# A nanobody against a Thauera antitoxin protein

The target is an antitoxin Xre/MbcA/ParS-like toxin-binding domain-containing protein from Thauera, possibly just one domain of it.

Target sequence: MLEAGEDAKRLILAGDDMLTVSVAAALTGCSVYELSRRRRSNLVLALSVLPGEGVGAYRFPAFQFEPRVCEVMPQLLALIGPGRAWQLYDFLRHPEPLLQGCIPLDLLRCGRAAEVMHVARSAARLEQGAH

Starting nanobody, numbered sequentially along the chain: QVQLQESGGGLVQPGGSLRLSCAASGDISRIDLIGWYRQSPGKQRELVATIEDDGRTYHVYSVKGRFTISRENAKNAWYLQMNSLKPEDTGVYYCHAMIDDYTQSWGQGTQVTVSS

All structures and binding effects described here are computed predictions, not measurements.

## The CDR2 loop

The first mutant carries Tyr58→Glu in the binder's CDR2, where the tyrosine rests against target Leu19, Val23, Leu27 and Ala62. Predicted binding under this change is severely impaired. No reliable complex emerges, probably because a carboxylate is costly to bury against nonpolar side chains. The starting design remains the incumbent, the best design so far.

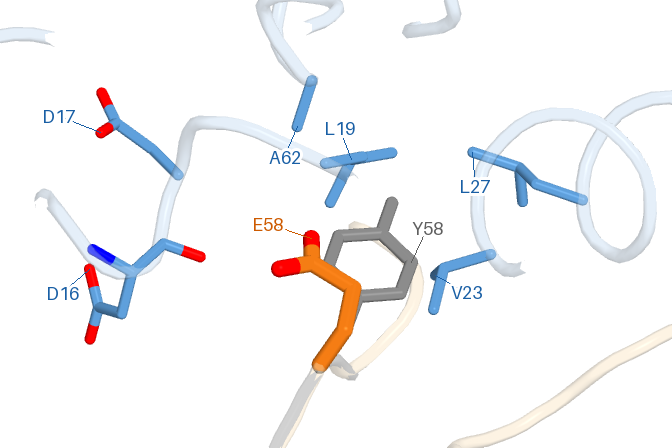
Tyr58→Glu laid onto the earlier pose near target Leu19, Val23, Leu27 and Ala62, with the old side chain gray, the new one orange and target residues blue. Each close-up shows one of several predicted models, with close polar atoms joined by dashes; a bond that most other predictions lack is treated as absent in the text.

The next mutant combines Glu52→Gly and Arg56→Lys. Binder Glu52 hydrogen-bonds to target Thr20 and touches Val23, while binder Arg56 bonds to the backbone of target Gly15 and Met18, close to the like-charged Arg59. Our calculations indicate that the pair disfavors complex formation, and it is dropped. The binding geometry becomes uncertain. Glycine has no side chain to offer and lysine has fewer hydrogen-bond donors than arginine, so either could be responsible.

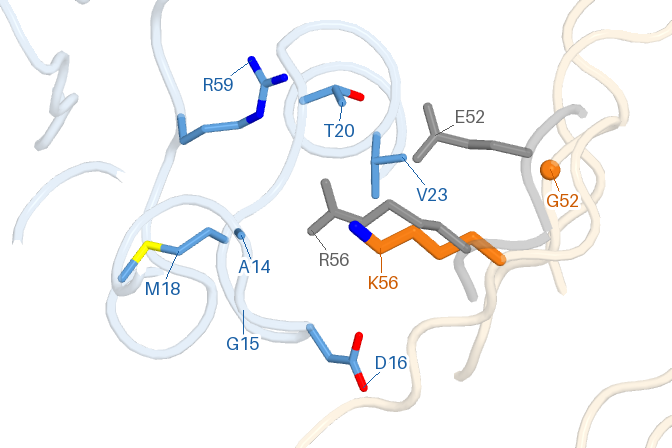
Glu52→Gly and Arg56→Lys near target Gly15, Met18, Thr20, Val23 and Arg59.

## CDR1 and CDR3

Leu33→Asn replaces a binder CDR1 residue that only grazes target Val23. From what the model says, this likely diminishes binding, so leucine stays. The mutant has no dependable placement. A polar amide may suit the neighborhood of a valine poorly, though so light a contact hardly explains the loss.

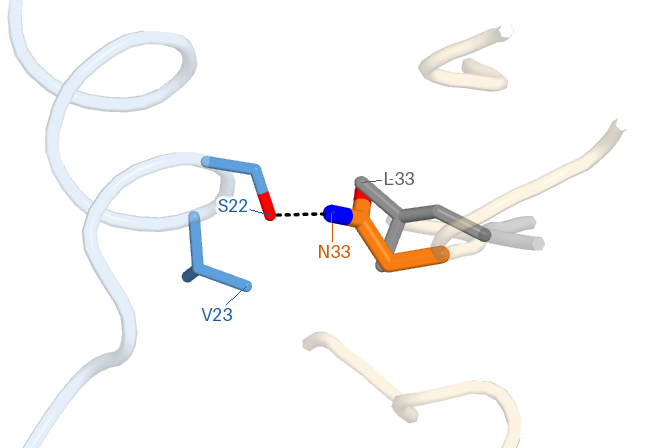
Leu33→Asn beside target Ser22 and Val23.

Asp32→Tyr in CDR1 and Asp101→Glu in CDR3 replace binder aspartates that have no consistent contact with the target. Together they make the binder bind far better in the prediction, and this mutant becomes the incumbent. Binder Tyr32 brushes target Ser22, and binder Glu101 lies against target Tyr33. Both side chains are longer and may reach surface the aspartates could not, but their contributions cannot be separated.

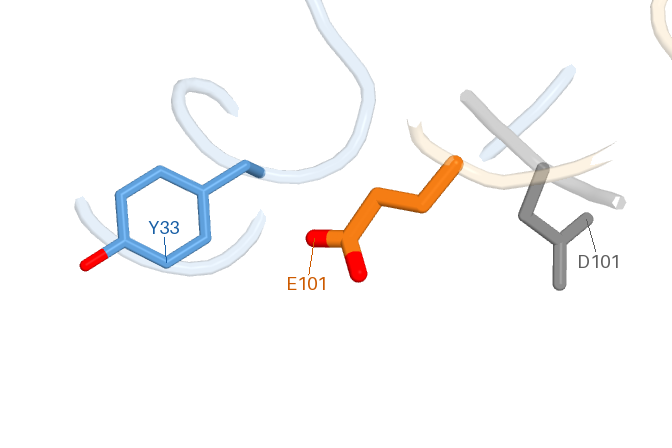
Asp101→Glu beside target Tyr33, with the old binder laid onto the new pose.

## Around target Thr20 and Arg59

Glu52→Ile alters the binder residue that hydrogen-bonds to target Thr20 and now leans on both Thr20 and Val23. Modelled binding worsens sharply, and the change is discarded. No trustworthy pose is found. Isoleucine could supply nonpolar contact but cannot accept a hydrogen bond, which suggests that the polar tip matters.

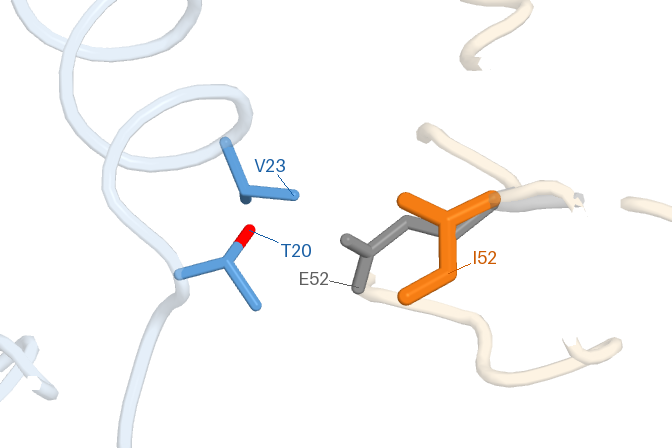
Glu52→Ile laid onto the earlier pose near target Thr20 and Val23.

Glu52→Gln revisits that contact with target Thr20, alongside Tyr102→Val in CDR3, where the binder's ring skims target Tyr33. Predicted binding under the pair is greatly impaired, and neither is kept. The model cannot settle on a complex. Glutamine keeps glutamate's length and can hydrogen-bond, so the charge may matter, but losing the aromatic ring could equally be the cause.

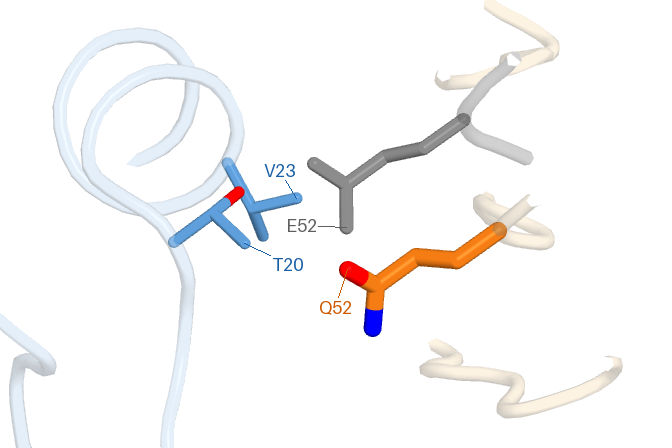
Glu52→Gln near target Thr20 and Val23.

Arg56→Tyr replaces the binder side chain that bonds to the backbone of target Gly15 and Met18 while sitting near target Arg59. Our calculations indicate that this strongly disfavors complex formation, so arginine stays. The pose is again unreliable. Any relief of charge repulsion is apparently outweighed, perhaps because a rigid ring cannot fit where the flexible arginine does.

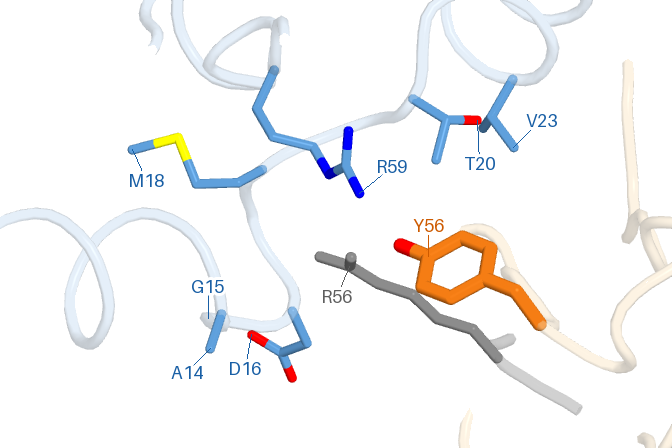
Arg56→Tyr near target Gly15, Met18 and Arg59.

## The surface around target Val23

Leu33→Asn returns, now with Thr50→Phe in CDR2. In the incumbent, binder Leu33 sits against target Ser22 and Val23, and binder Thr50 lightly touches Val23 and Ala26. From what the model says, the combination likely diminishes binding, and it is set aside.

Binder Asn33 hydrogen-bonds to target Ser22, and binder Phe50 covers Ser22, Val23 and Ala26. Binder Glu101 and Tyr102 gain contact with target Val32 and Tyr33, respectively, while binder Arg56 loses its backbone bonds. The new contacts may not repay that loss or the removal of leucine. Added contacts alone do not ensure a better design.

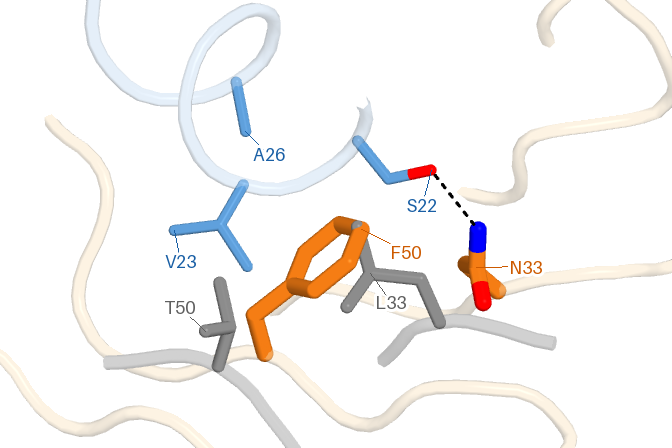
Thr50→Phe and Leu33→Asn near target Ser22, Val23 and Ala26.

Tyr58→Glu is next made in the current incumbent, where the binder's ring lies on target Leu19, Val23 and Leu27. It makes the binder bind far worse in the prediction and is rejected again. No credible arrangement results, suggesting that the changes in CDR1 and CDR3 cannot compensate for a charge on this hydrophobic patch.

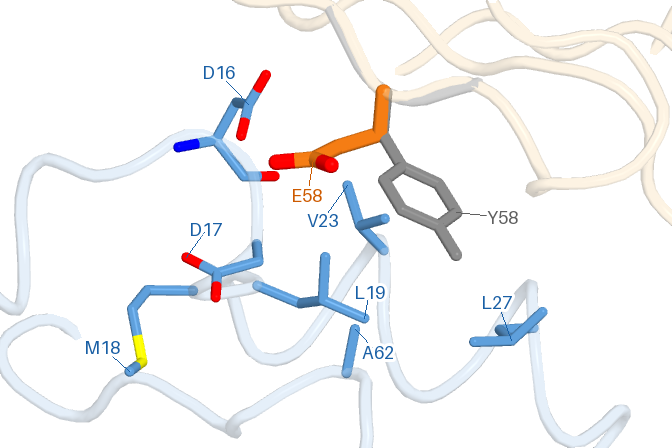
Tyr58→Glu laid onto the earlier pose near target Leu19, Val23 and Leu27.

Tyr32→Phe and Tyr58→Arg alter the binder's light touch on target Ser22 and its cover over Leu19, Val23 and Leu27. Computed binding with the pair worsens greatly, and the incumbent stands. The mutant cannot be placed with confidence. Given the glutamate results, a charge at binder position 58 is the likelier cause, although this mutant does not isolate it.

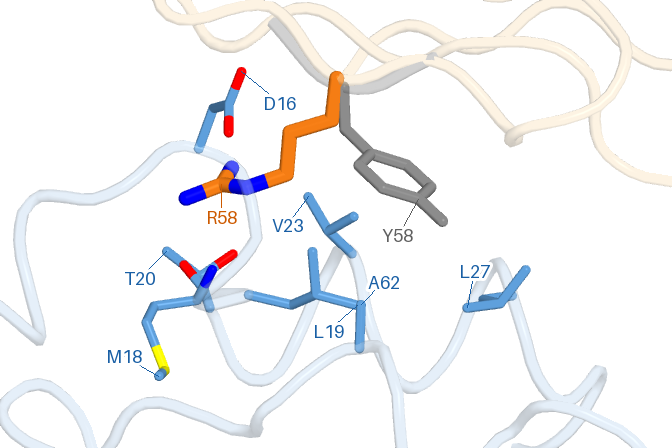
Tyr58→Arg laid onto the earlier pose near target Leu19, Val23 and Leu27.

Leu33→Ile comes with Tyr102→Arg. The binder's leucine contacts target Ser22 and Val23, and its tyrosine just reaches target Tyr33. Predicted binding under these changes is severely impaired, so both are dropped. The complex is poorly defined. Isoleucine branches closer to the backbone and may fit badly, or arginine may be a poor substitute for the ring.

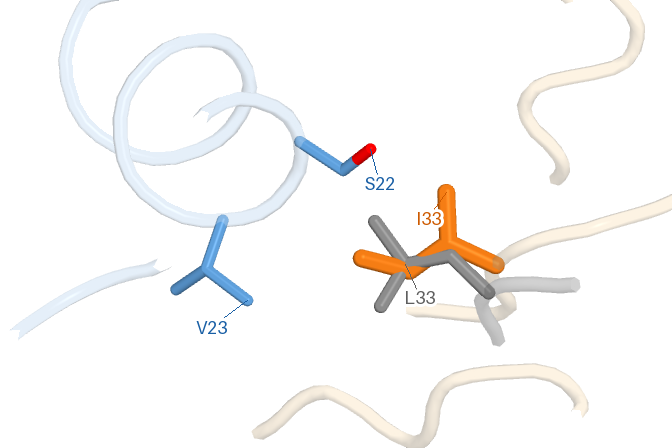
Leu33→Ile beside target Ser22 and Val23.

Tyr58→Ser puts a small, uncharged side chain in place of the binder ring on target Leu19, Val23 and Leu27. Our calculations indicate that it strongly disfavors complex formation, and it is not retained. No convincing pose appears. Avoiding charge is evidently not enough, and the patch probably needs a broad nonpolar surface over it.

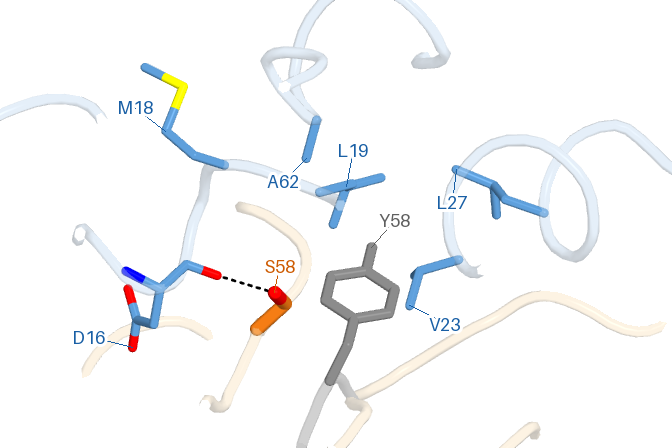
Tyr58→Ser near target Leu19, Val23 and Leu27.

Tyr58→Phe removes the hydroxyl from that same ring, and is paired with Gln104→Ser at a binder CDR3 position with no lasting target contact. From what the model says, the pair likely enhances binding, and it gives the new incumbent. Binder Phe58 keeps the contacts with target Leu19, Val23 and Leu27, while Ser104 stays clear of the target. A wholly nonpolar ring plausibly suits the patch better, but an indirect effect of the serine cannot be excluded.

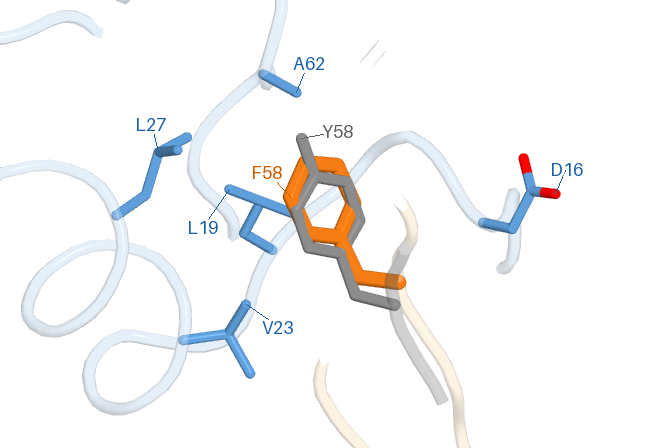
Tyr58→Phe near target Leu19, Val23 and Leu27.

## Around target Ser22 and Thr20

Tyr32→Phe is now made alone, at the binder position that brushes target Ser22. It makes the binder bind better in the prediction and is carried forward. Binder Phe32 settles against target Ser22 and Val32. Elsewhere, binder Leu33 gains contact with target Val23, binder Met98 meets target Ala25, and framework Tyr37 hydrogen-bonds to the backbone of target Ala26. Binder Arg56 loses its bond to target Met18.

Removing the hydroxyl may let the ring sit closer and the interface adjust around it. The result also points to Arg58 as the problem in the earlier mutant that contained Phe32.

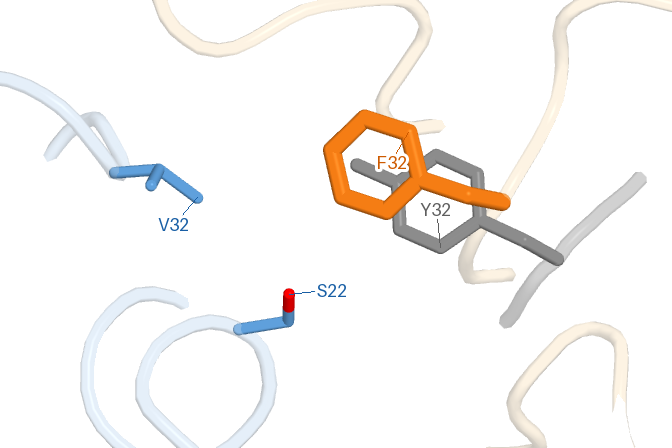
Tyr32→Phe beside target Ser22 and Val32.

Glu52→Asp shortens the binder side chain that bonds to target Thr20 and contacts Thr20 and Val23, while keeping its charge. Modelled binding worsens sharply, so glutamate stays. Binder Asp52 makes no persistent target contact, although binder Met98 gains one with target Ser22. The carboxylate probably falls short of Thr20, so reach appears to matter as well as chemistry.

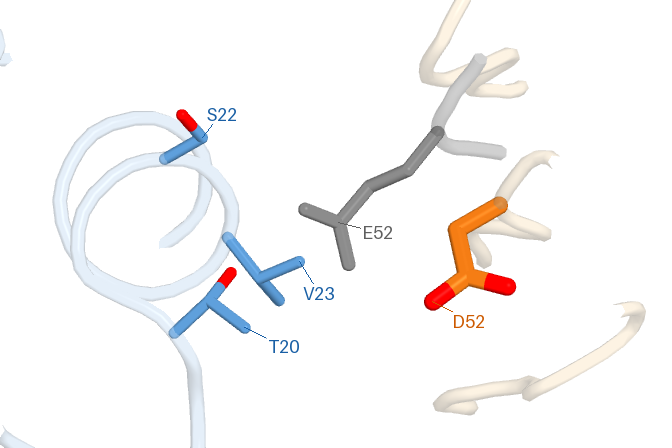
Glu52→Asp near target Thr20, Ser22 and Val23.

## What the target asks of a binder

The best design overall differs from the start by Asp32→Phe, Tyr58→Phe, Asp101→Glu and Gln104→Ser. It is predicted to bind far better, with a confidently modelled interface.

Final sequence: QVQLQESGGGLVQPGGSLRLSCAASGDISRIFLIGWYRQSPGKQRELVATIEDDGRTFHVYSVKGRFTISRENAKNAWYLQMNSLKPEDTGVYYCHAMIDEYTSSWGQGTQVTVSS

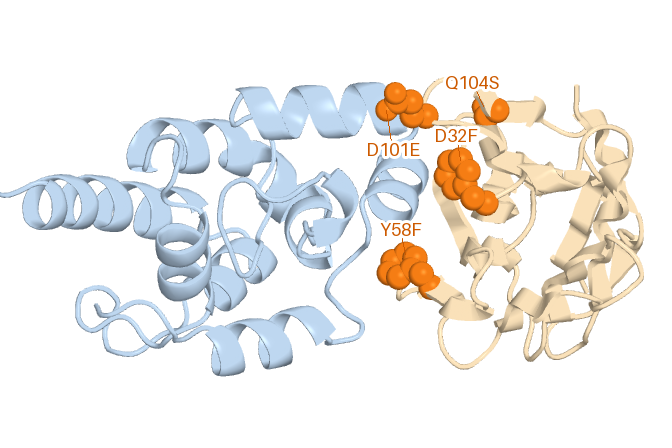
The whole final complex, with the target pale blue, the binder pale orange and the side chains that differ from the start as orange spheres.

The predictions favor nonpolar cover over the target's helical surface. Binder position 58 needs an aromatic ring on target Leu19, Val23 and Leu27, and position 32 does best with phenylalanine against target Ser22 and Val32. Binder Leu33 covers target Ser22 and Val23. Binder Leu47 rests on target Ala26 and Leu27, binder Met98 on Ala25 and Ala26, and binder Tyr37 bonds to the Ala26 backbone, though these were never varied.

They also favor a full-length glutamate at binder position 52 to bond with target Thr20. In CDR3, binder Glu101 lies against target Val32 and Tyr33 with backbone-to-backbone hydrogen bonding, and binder Tyr102 rests on target Tyr33. Arginine remains preferred at binder position 56, although the final contacts do not explain why: its backbone bonds are gone and it still sits near target Arg59.

The predictions argue against charged or small polar residues at binder position 58, a shorter or nonpolar side chain at 52, asparagine at 33 and tyrosine at 56. Replacing binder Tyr102 also looks risky, but it was only tested alongside other changes.